Biochemist: The target is the addiction module toxin RelE from Sphingomonas.

Target sequence: MRPVTWAPRAKADLARIDVFYAERDPDFADEIGRAAIAASRFLGEFPAAGPIVDRDARKWRIAETDFLLLYRITFTGVEILRVRHGREDWQRAEP

Starting binder: PEEFFRKLRERLEEAAGDVSDEKLEKIYEALRYFFTVVLASDPGEDGDEDLYKLFSQIFDHFGAEVSEARIRAFVKEIMALL

Modelled complex:
């Protein structure tokens, strides 16, 4: 398996999402975390699976959620750059 | 949706031929995960060649030796379901 690394911003993104949902929907918070890890492992095995969205950045949706991993392929593996909501429909995630 | 995945499994079994059950199951799980994500998103319009490359990589990753012609036929059958 090629290494998958998480940029500091991506870790912060995921932490913010977890904090937001921890009180509101803790089962969903756990699901997002688990699904994000599963997505990153899939991309580590098949880095070109996600379409290019900006220069070298690619997107990959976290299954069963509206969140996207933004990532790039490196010569050693995959780097997760950001975790973002996939649409402008942020009412559930932000006040 | 569920019908797509049933047909995906069926077409995979046809394309794979003599591939062991263990390898077949791993390949199916990877393809199922891929399409779970892609069908809920806006899948690429790249078509047959991009899917062929991905399917070929998945088969190779799990040690399944399936001819290019069989993989391409499988891709075309799956594209017709989309």
């Amino acid at each position: 398996m090629r290494p998958v690394t998480w940029a500091p911003r991506a870790k912060a993104d995921l932490a913010r999402i977890d904090v937001f949902y921890a009180e509101r929907d803790p089962d969903f918070a756990d699901e997002i975390g688990r699904a994000a890890i599963a997505a990153s492992r899939f991309l580590g095995e098949f880095p070109a699976a996600g379409p290019i969205v900006d220069r070298d950045a690619r997107k990959w949706r976290i299954a069963e959620t509206d969140f996207l991993l933004l990532y790039r392929i490196t010569f050693t593996g995959v780097e997760i750059l950001r975790v973002r909501h996939g649409r402008e429909d942020w009412q559930r995630a932000e006040p | 949706p569920e019908e797509f995945f049933r047909k995906l499994r069926e077409r995979l079994e046809e394309a794979a031929g003599d591939v062991s059950d263990e390898k077949l199951e791993k390949i199916y799980e990877a393809l199922r995960y891929f399409f779970t994500v892609v069908l809920a998103s806006d899948p690429g319009e790249d078509g047959d060649e991009d899917l062929y490359k991905l399917f070929s990589q998945i088969f190779d990753h799990f040690g399944a030796e399936v001819s290019e012609a069989r993989i391409r036929a499988f891709v075309k059958e799956i594209m017709a379901l989309l």

Structural biologist: None of these binders has been made or assayed, so every structure and binding effect is a prediction.

Biochemist: In the binder's second helix, F34 rests against the target's F42, A49 and W60. Any binding penalty from F34L?

Structural biologist: Yes, a large predicted penalty. The mutant has no reliable placement on the target. This starting interface probably depends on the ring's broad hydrophobic surface, which leucine only partly replaces.

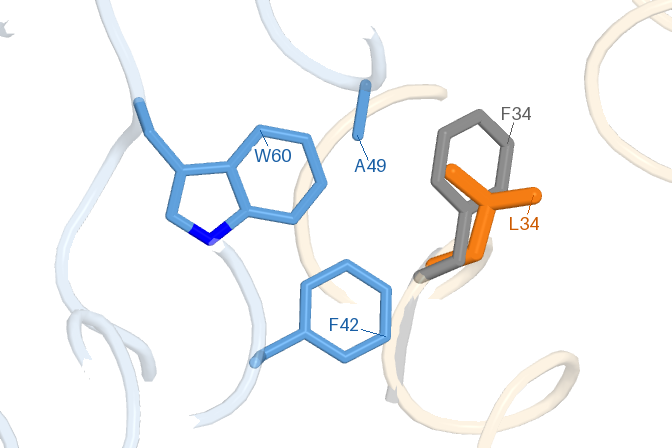
F34L beside the target's F42, A49 and W60, with the old side chain gray, the new one orange and target residues blue. Each close-up shows one of several predicted models, with close polar atoms joined by dashes; the text counts only contacts that most of the models share.

Biochemist: Binder V37 touches the target's W60 and R61, and binder V38 touches W60. I'm curious whether V37T with V38P holds the target more firmly.

Structural biologist: No, far less firmly in the prediction, and the docking becomes uncertain. Threonine adds polarity to a hydrophobic contact and proline tends to break helices, so either could be responsible.

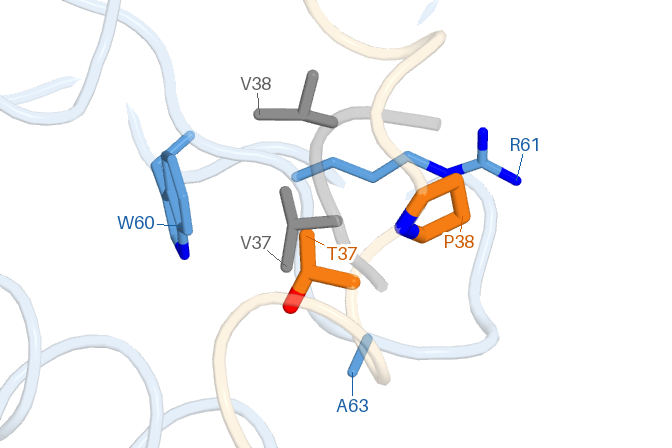
V37T and V38P near the target's W60, R61 and A63.

Biochemist: Binder T36 only grazes the target's R61. Does T36R, together with V37W next door, help or hurt?

Structural biologist: It hurts predicted binding badly, again leaving no trustworthy arrangement. Tryptophan may be too bulky there, or the new arginine may repel the target's R61.

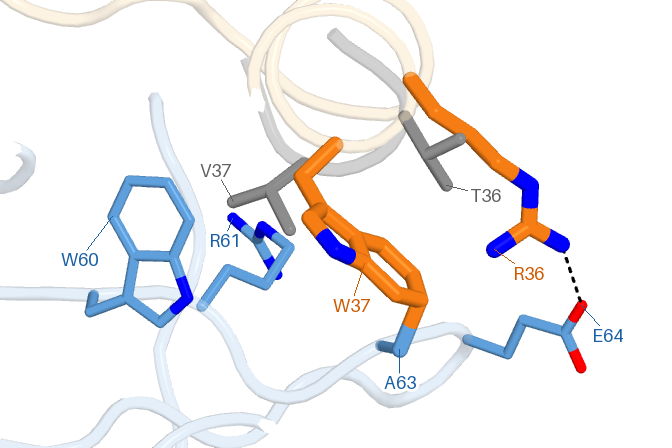
V37W and T36R near the target's W60, R61, A63 and E64.

Biochemist: Neither D46, in a binder loop, nor K53, in its third helix, makes a lasting target contact. Classify D46Y with K53E: enhancing, neutral or detrimental?

Structural biologist: Strongly enhancing, by prediction, so this becomes the running best. Binder Y46 hydrogen-bonds to the target's A49 backbone, and binder E45 gains a salt bridge to the target's K59. E53 still makes no lasting contact. The tyrosine plausibly anchors the loop, though this mutant cannot separate the two changes.

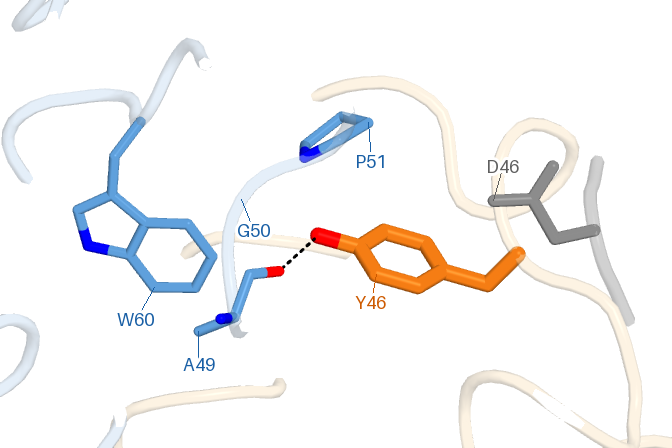
D46Y by the target's A49, G50, P51 and W60, with the old binder laid onto the new pose.

Biochemist: Binder E45 now meets the target's P51 and K59, while binder H61, in the third helix, lies against the target's E45 and F46. Does E45D with H61R improve binding?

Structural biologist: No, predicted binding stays about the same. The aspartate keeps both contacts, and the arginine forms a salt bridge with the target's E45 while still touching F46. Exposed charge pairs often gain little, since water already satisfies both partners.

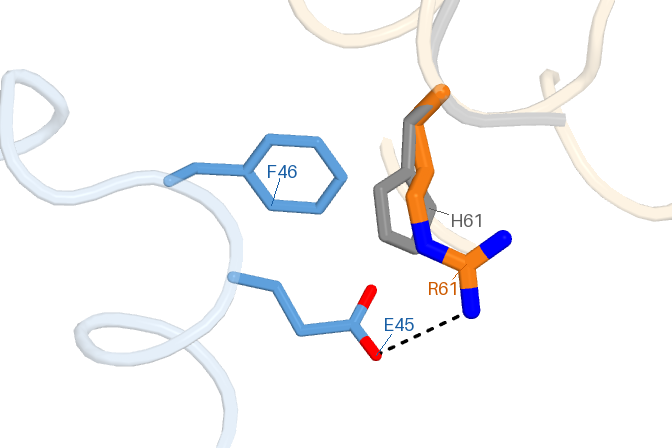
H61R beside the target's E45 and F46.

Biochemist: In the binder's second helix, A30 brushes the target's F42 and F46, and Y33 touches F42 and W60, hydrogen-bonding to the latter. A30I with Y33F: good idea or bad?

Structural biologist: Bad idea, as modelled binding drops sharply. I30 presses against both target phenylalanines, but F33 keeps only F42. Binder L54 loses the target's F46, although binder Y46 and E53 pick up P51 and A48. Isoleucine may wedge the surfaces apart, the lost W60 contact may matter, or both.

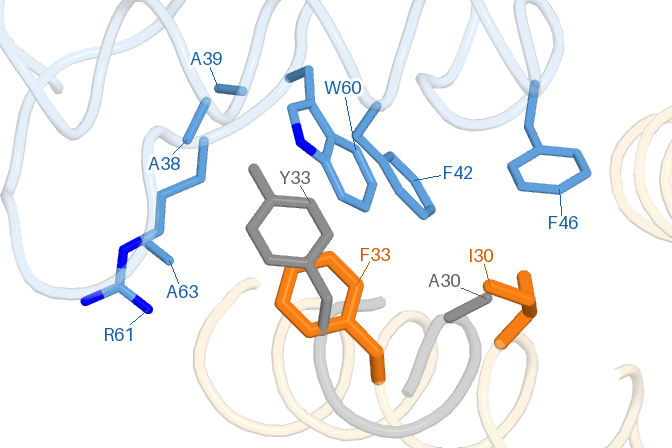
Y33F and A30I among target residues including F42, F46 and W60.

Biochemist: Back to binder H61, against the target's E45 and F46. Is there a penalty for H61F?

Structural biologist: None predicted, and no bonus either. Phenylalanine touches the same two residues, suggesting that histidine's polar atoms contribute little here.

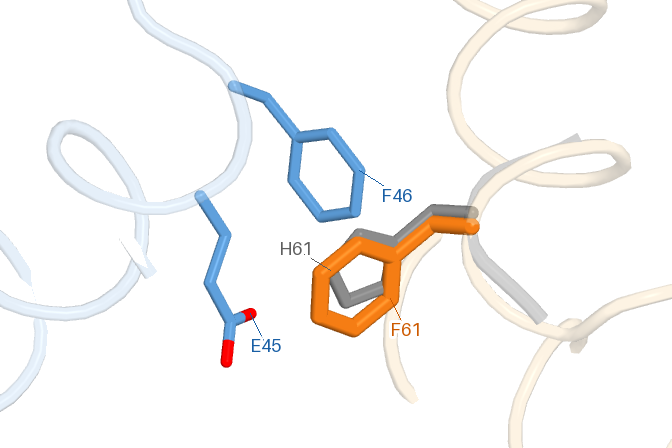
H61F beside the target's E45 and F46.

Biochemist: Binder F34 still contacts the target's F42, A49 and W60. Would F34L, made on the running best this time, bind more firmly?

Structural biologist: No, about as firmly, according to the prediction. L34 keeps only W60, and binder Y46 trades its A49 hydrogen bond for contact with the target's P51. The same change was very costly earlier, so the added loop contacts may now cushion it.

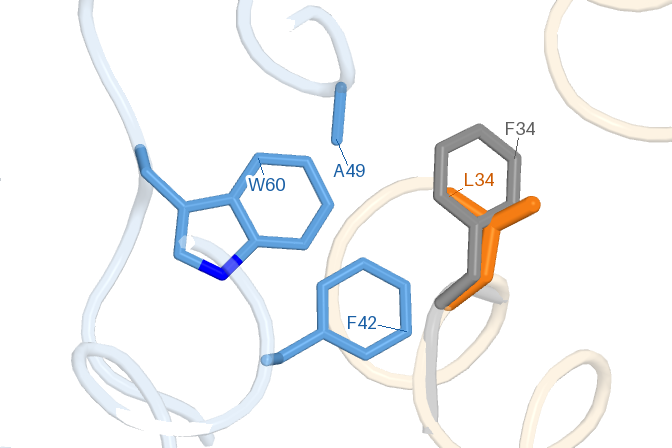
F34L near the target's F42, A49 and W60.

Biochemist: Take that same F34 and binder F62, which skims the target's F46 from the third helix. Does F34T with F62K help or hurt?

Structural biologist: It hurts a great deal in the prediction. T34 scarcely reaches the target's F42 and W60, and K62 only brushes its E45. Binder Y46 loses its backbone hydrogen bond and leans on P51 and W60. Both changes remove aromatic rings, probably stripping away too much hydrophobic surface.

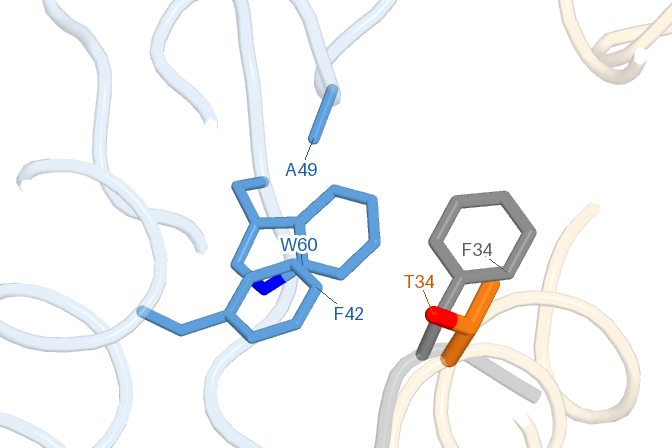
F34T near the target's F42, A49 and W60.

Biochemist: Binder L54, in the third helix, sits against the target's F46. How would you classify L54V?

Structural biologist: Enhancing for predicted affinity, and it becomes the running best. V54 contacts the target's A48 and A49 instead. Binder A30 and Q57 now meet F46, and binder Y46 adds P51, although Y33 loses its hydrogen bond to W60. The shorter side chain seems to let the target's loop nestle closer.

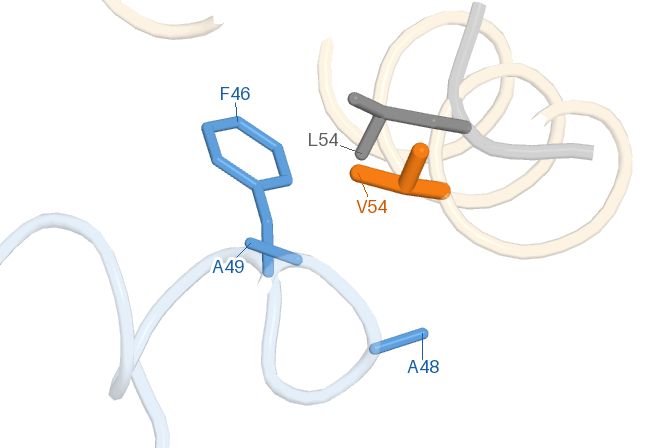
L54V beside the target's F46, A48 and A49.

Biochemist: Binder A40, in the second helix, hardly reaches the target's R61, and binder F62 now rests on the target's F46. Does A40V with F62Y bind better?

Structural biologist: No, computed binding is essentially unchanged. V40 remains marginal and Y62 keeps the F46 contact, so the extra atoms apparently find little to engage.

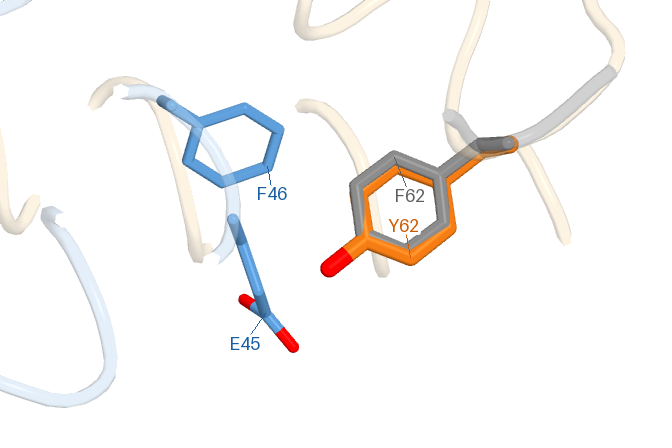
F62Y near the target's E45 and F46.

Biochemist: Binder V37 lies against the target's W60 and R61. Is V37D a good idea?

Structural biologist: A bad one, with a steep fall in predicted binding. Aspartate touches both residues and even forms a salt bridge with R61, but binder V38 loses W60. Burying a charge beside tryptophan probably costs more than the bridge repays, and aspartate suits helices poorly.

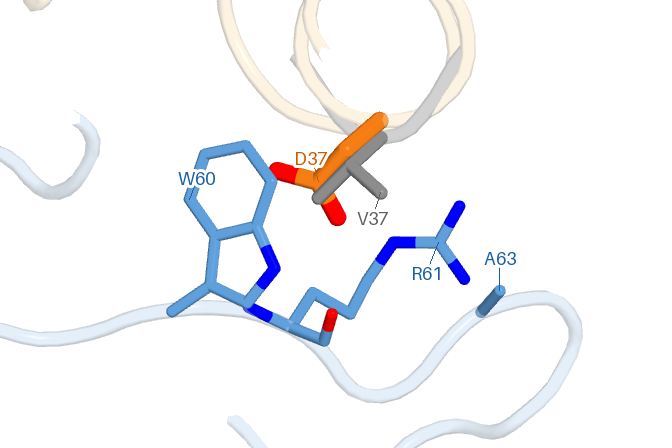
V37D beside the target's W60, R61 and A63.

Biochemist: Binder E45 touches the target's P51 and pairs with its K59, and binder F62 contacts the target's F46. Any penalty from E45Q with F62Y?

Structural biologist: No predicted penalty, nor any gain. Q45 keeps P51 and hydrogen-bonds to K59, while Y62 stays on F46. A neutral partner appears adequate for that lysine.

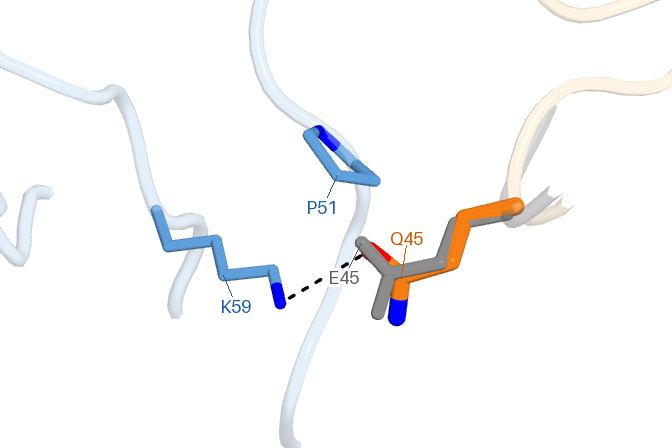
E45Q beside the target's P51 and K59.

Biochemist: Binder Y46 hydrogen-bonds to the target's A49 backbone and rests on P51. I'd like to know whether Y46Q tightens the grip.

Structural biologist: No, the predicted grip is much weaker, and the binder can't be placed with confidence. Glutamine can hydrogen-bond too, so tyrosine's reach and flat ring probably matter. That also supports D46Y as the useful half of the earlier pair.

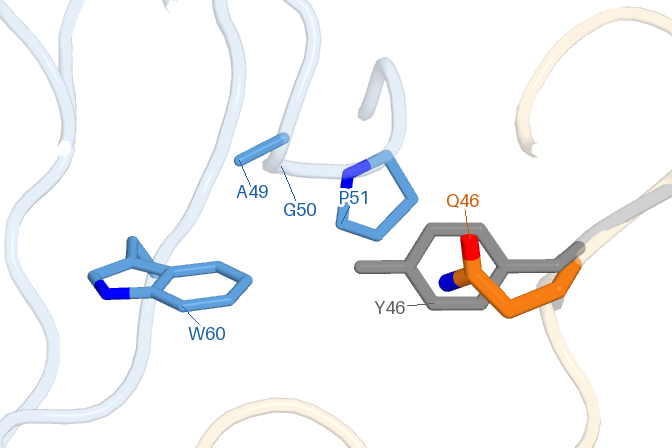
Y46Q near the target's A49, G50, P51 and W60, with the mutant laid onto the earlier design's pose.

Biochemist: Binder Y33 touches the target's F42 and W60, and binder F34 touches those plus A49. Does Y33F with F34Y help or hurt?

Structural biologist: Neither, as modelled. F33 contacts F42 and A63, and Y34 keeps all three partners. Binder V38 loses W60, binder E45 loses P51, and binder Y46 loses its A49 hydrogen bond, so the contacts don't readily explain the tie. Tolerance of Y33F here casts suspicion on A30I earlier, though the backgrounds differ.

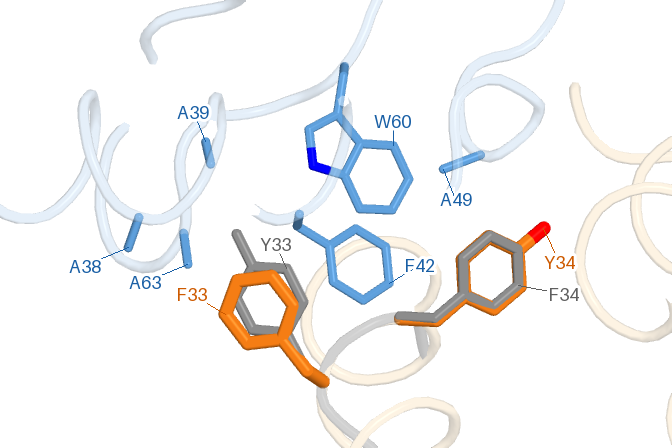
F34Y and Y33F among target residues including F42, A49, W60 and A63.

Biochemist: Binder E45 has its contact with the target's P51 and its salt bridge to K59. Is E45Q alone enhancing, neutral or detrimental?

Structural biologist: Neutral in the prediction. Q45 hydrogen-bonds to K59 and no longer touches P51. Neither the charge nor that proline contact looks essential at this position.

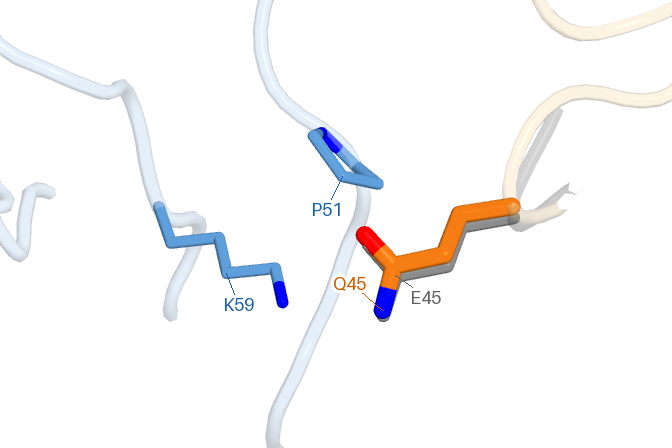
E45Q near the target's P51 and K59.

Biochemist: Binder V37 still meets the target's W60 and R61. Does V37I make it bind better?

Structural biologist: Yes, predicted binding goes up, making this the running best. I37 keeps both contacts and reaches the target's A63, while binder Y33 regains its hydrogen bond to W60. One extra carbon probably fills spare room without aspartate's charge or tryptophan's bulk.

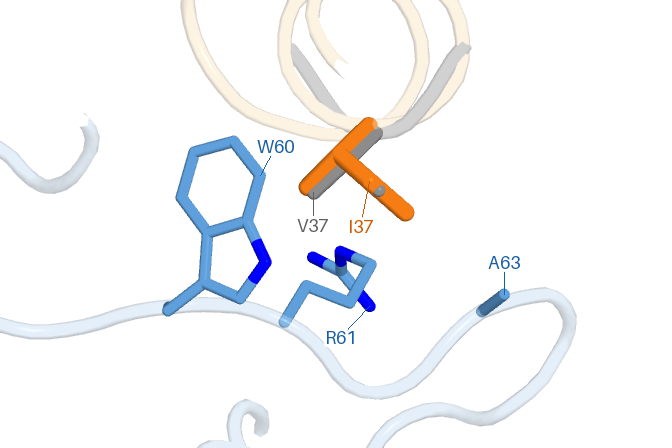
V37I beside the target's W60, R61 and A63.

Biochemist: And F34M, where the binder's ring spans the target's F42, A49 and W60: good idea or bad?

Structural biologist: Bad, since predicted binding drops. M34 retains F42 and W60 but loses A49, and a flexible chain may fill the space less well than a ring. Leucine lost more contacts without penalty in an earlier background, so contacts alone don't explain it.

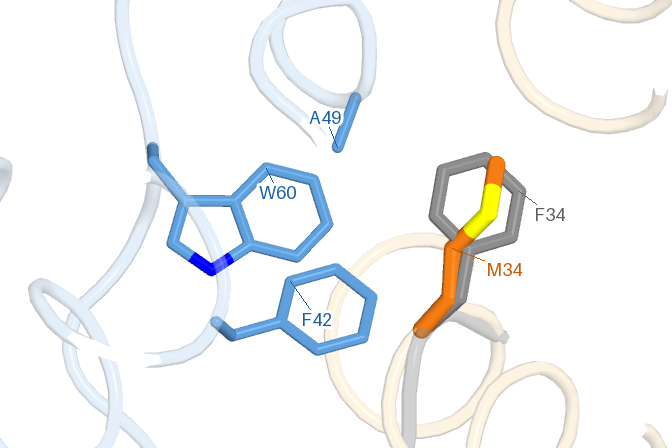
F34M near the target's F42, A49 and W60.

Biochemist: Which design comes out best overall?

Structural biologist: The one carrying V37I, D46Y, K53E and L54V. Its interface is confidently modelled, and it is predicted to bind far better than the starting design.

Final binder: PEEFFRKLRERLEEAAGDVSDEKLEKIYEALRYFFTIVLASDPGEYGDEDLYEVFSQIFDHFGAEVSEARIRAFVKEIMALL

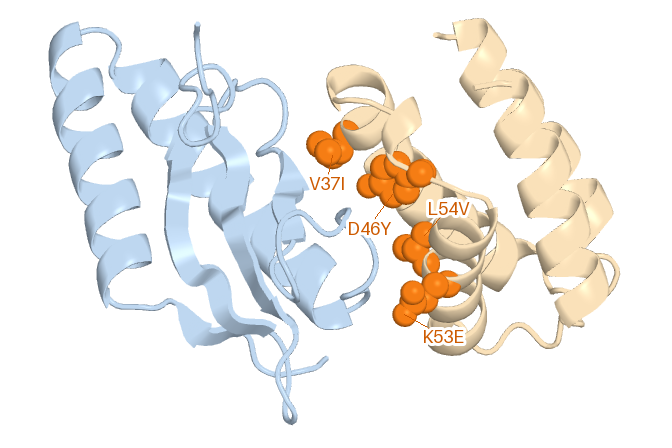
The whole final complex, with the target pale blue, the binder pale orange and side chains that differ from the start as orange spheres.

Biochemist: So what does this target want from a binder?

Structural biologist: The predictions favor hydrophobic cover over the target's F42 and W60. That means aromatic rings at binder positions 33 and 34, with leucine at 34 tolerated in only one background, and isoleucine at 37, reaching the target's R61 and A63. Binder V38 and S41 complete that patch, the serine hydrogen-bonding to R61.

They also favor tyrosine at binder position 46, against the target's A49 and P51, and a compact valine at 54, against A48 and A49. Binder A30, Q57, I58, H61 and F62 surround the target's F46. There is latitude at binder position 45, where glutamate, aspartate or glutamine can meet the target's K59, and at 61, which accepts histidine, arginine or phenylalanine.

On predicted binding, avoid aspartate at binder position 37, glutamine at 46 and methionine at 34. Be wary too of proline or added bulk in the second helix, and of replacing interface rings with polar side chains, although that evidence comes from paired changes. A new salt bridge is not enough to expect a gain; the predictions more consistently favor a close hydrophobic fit.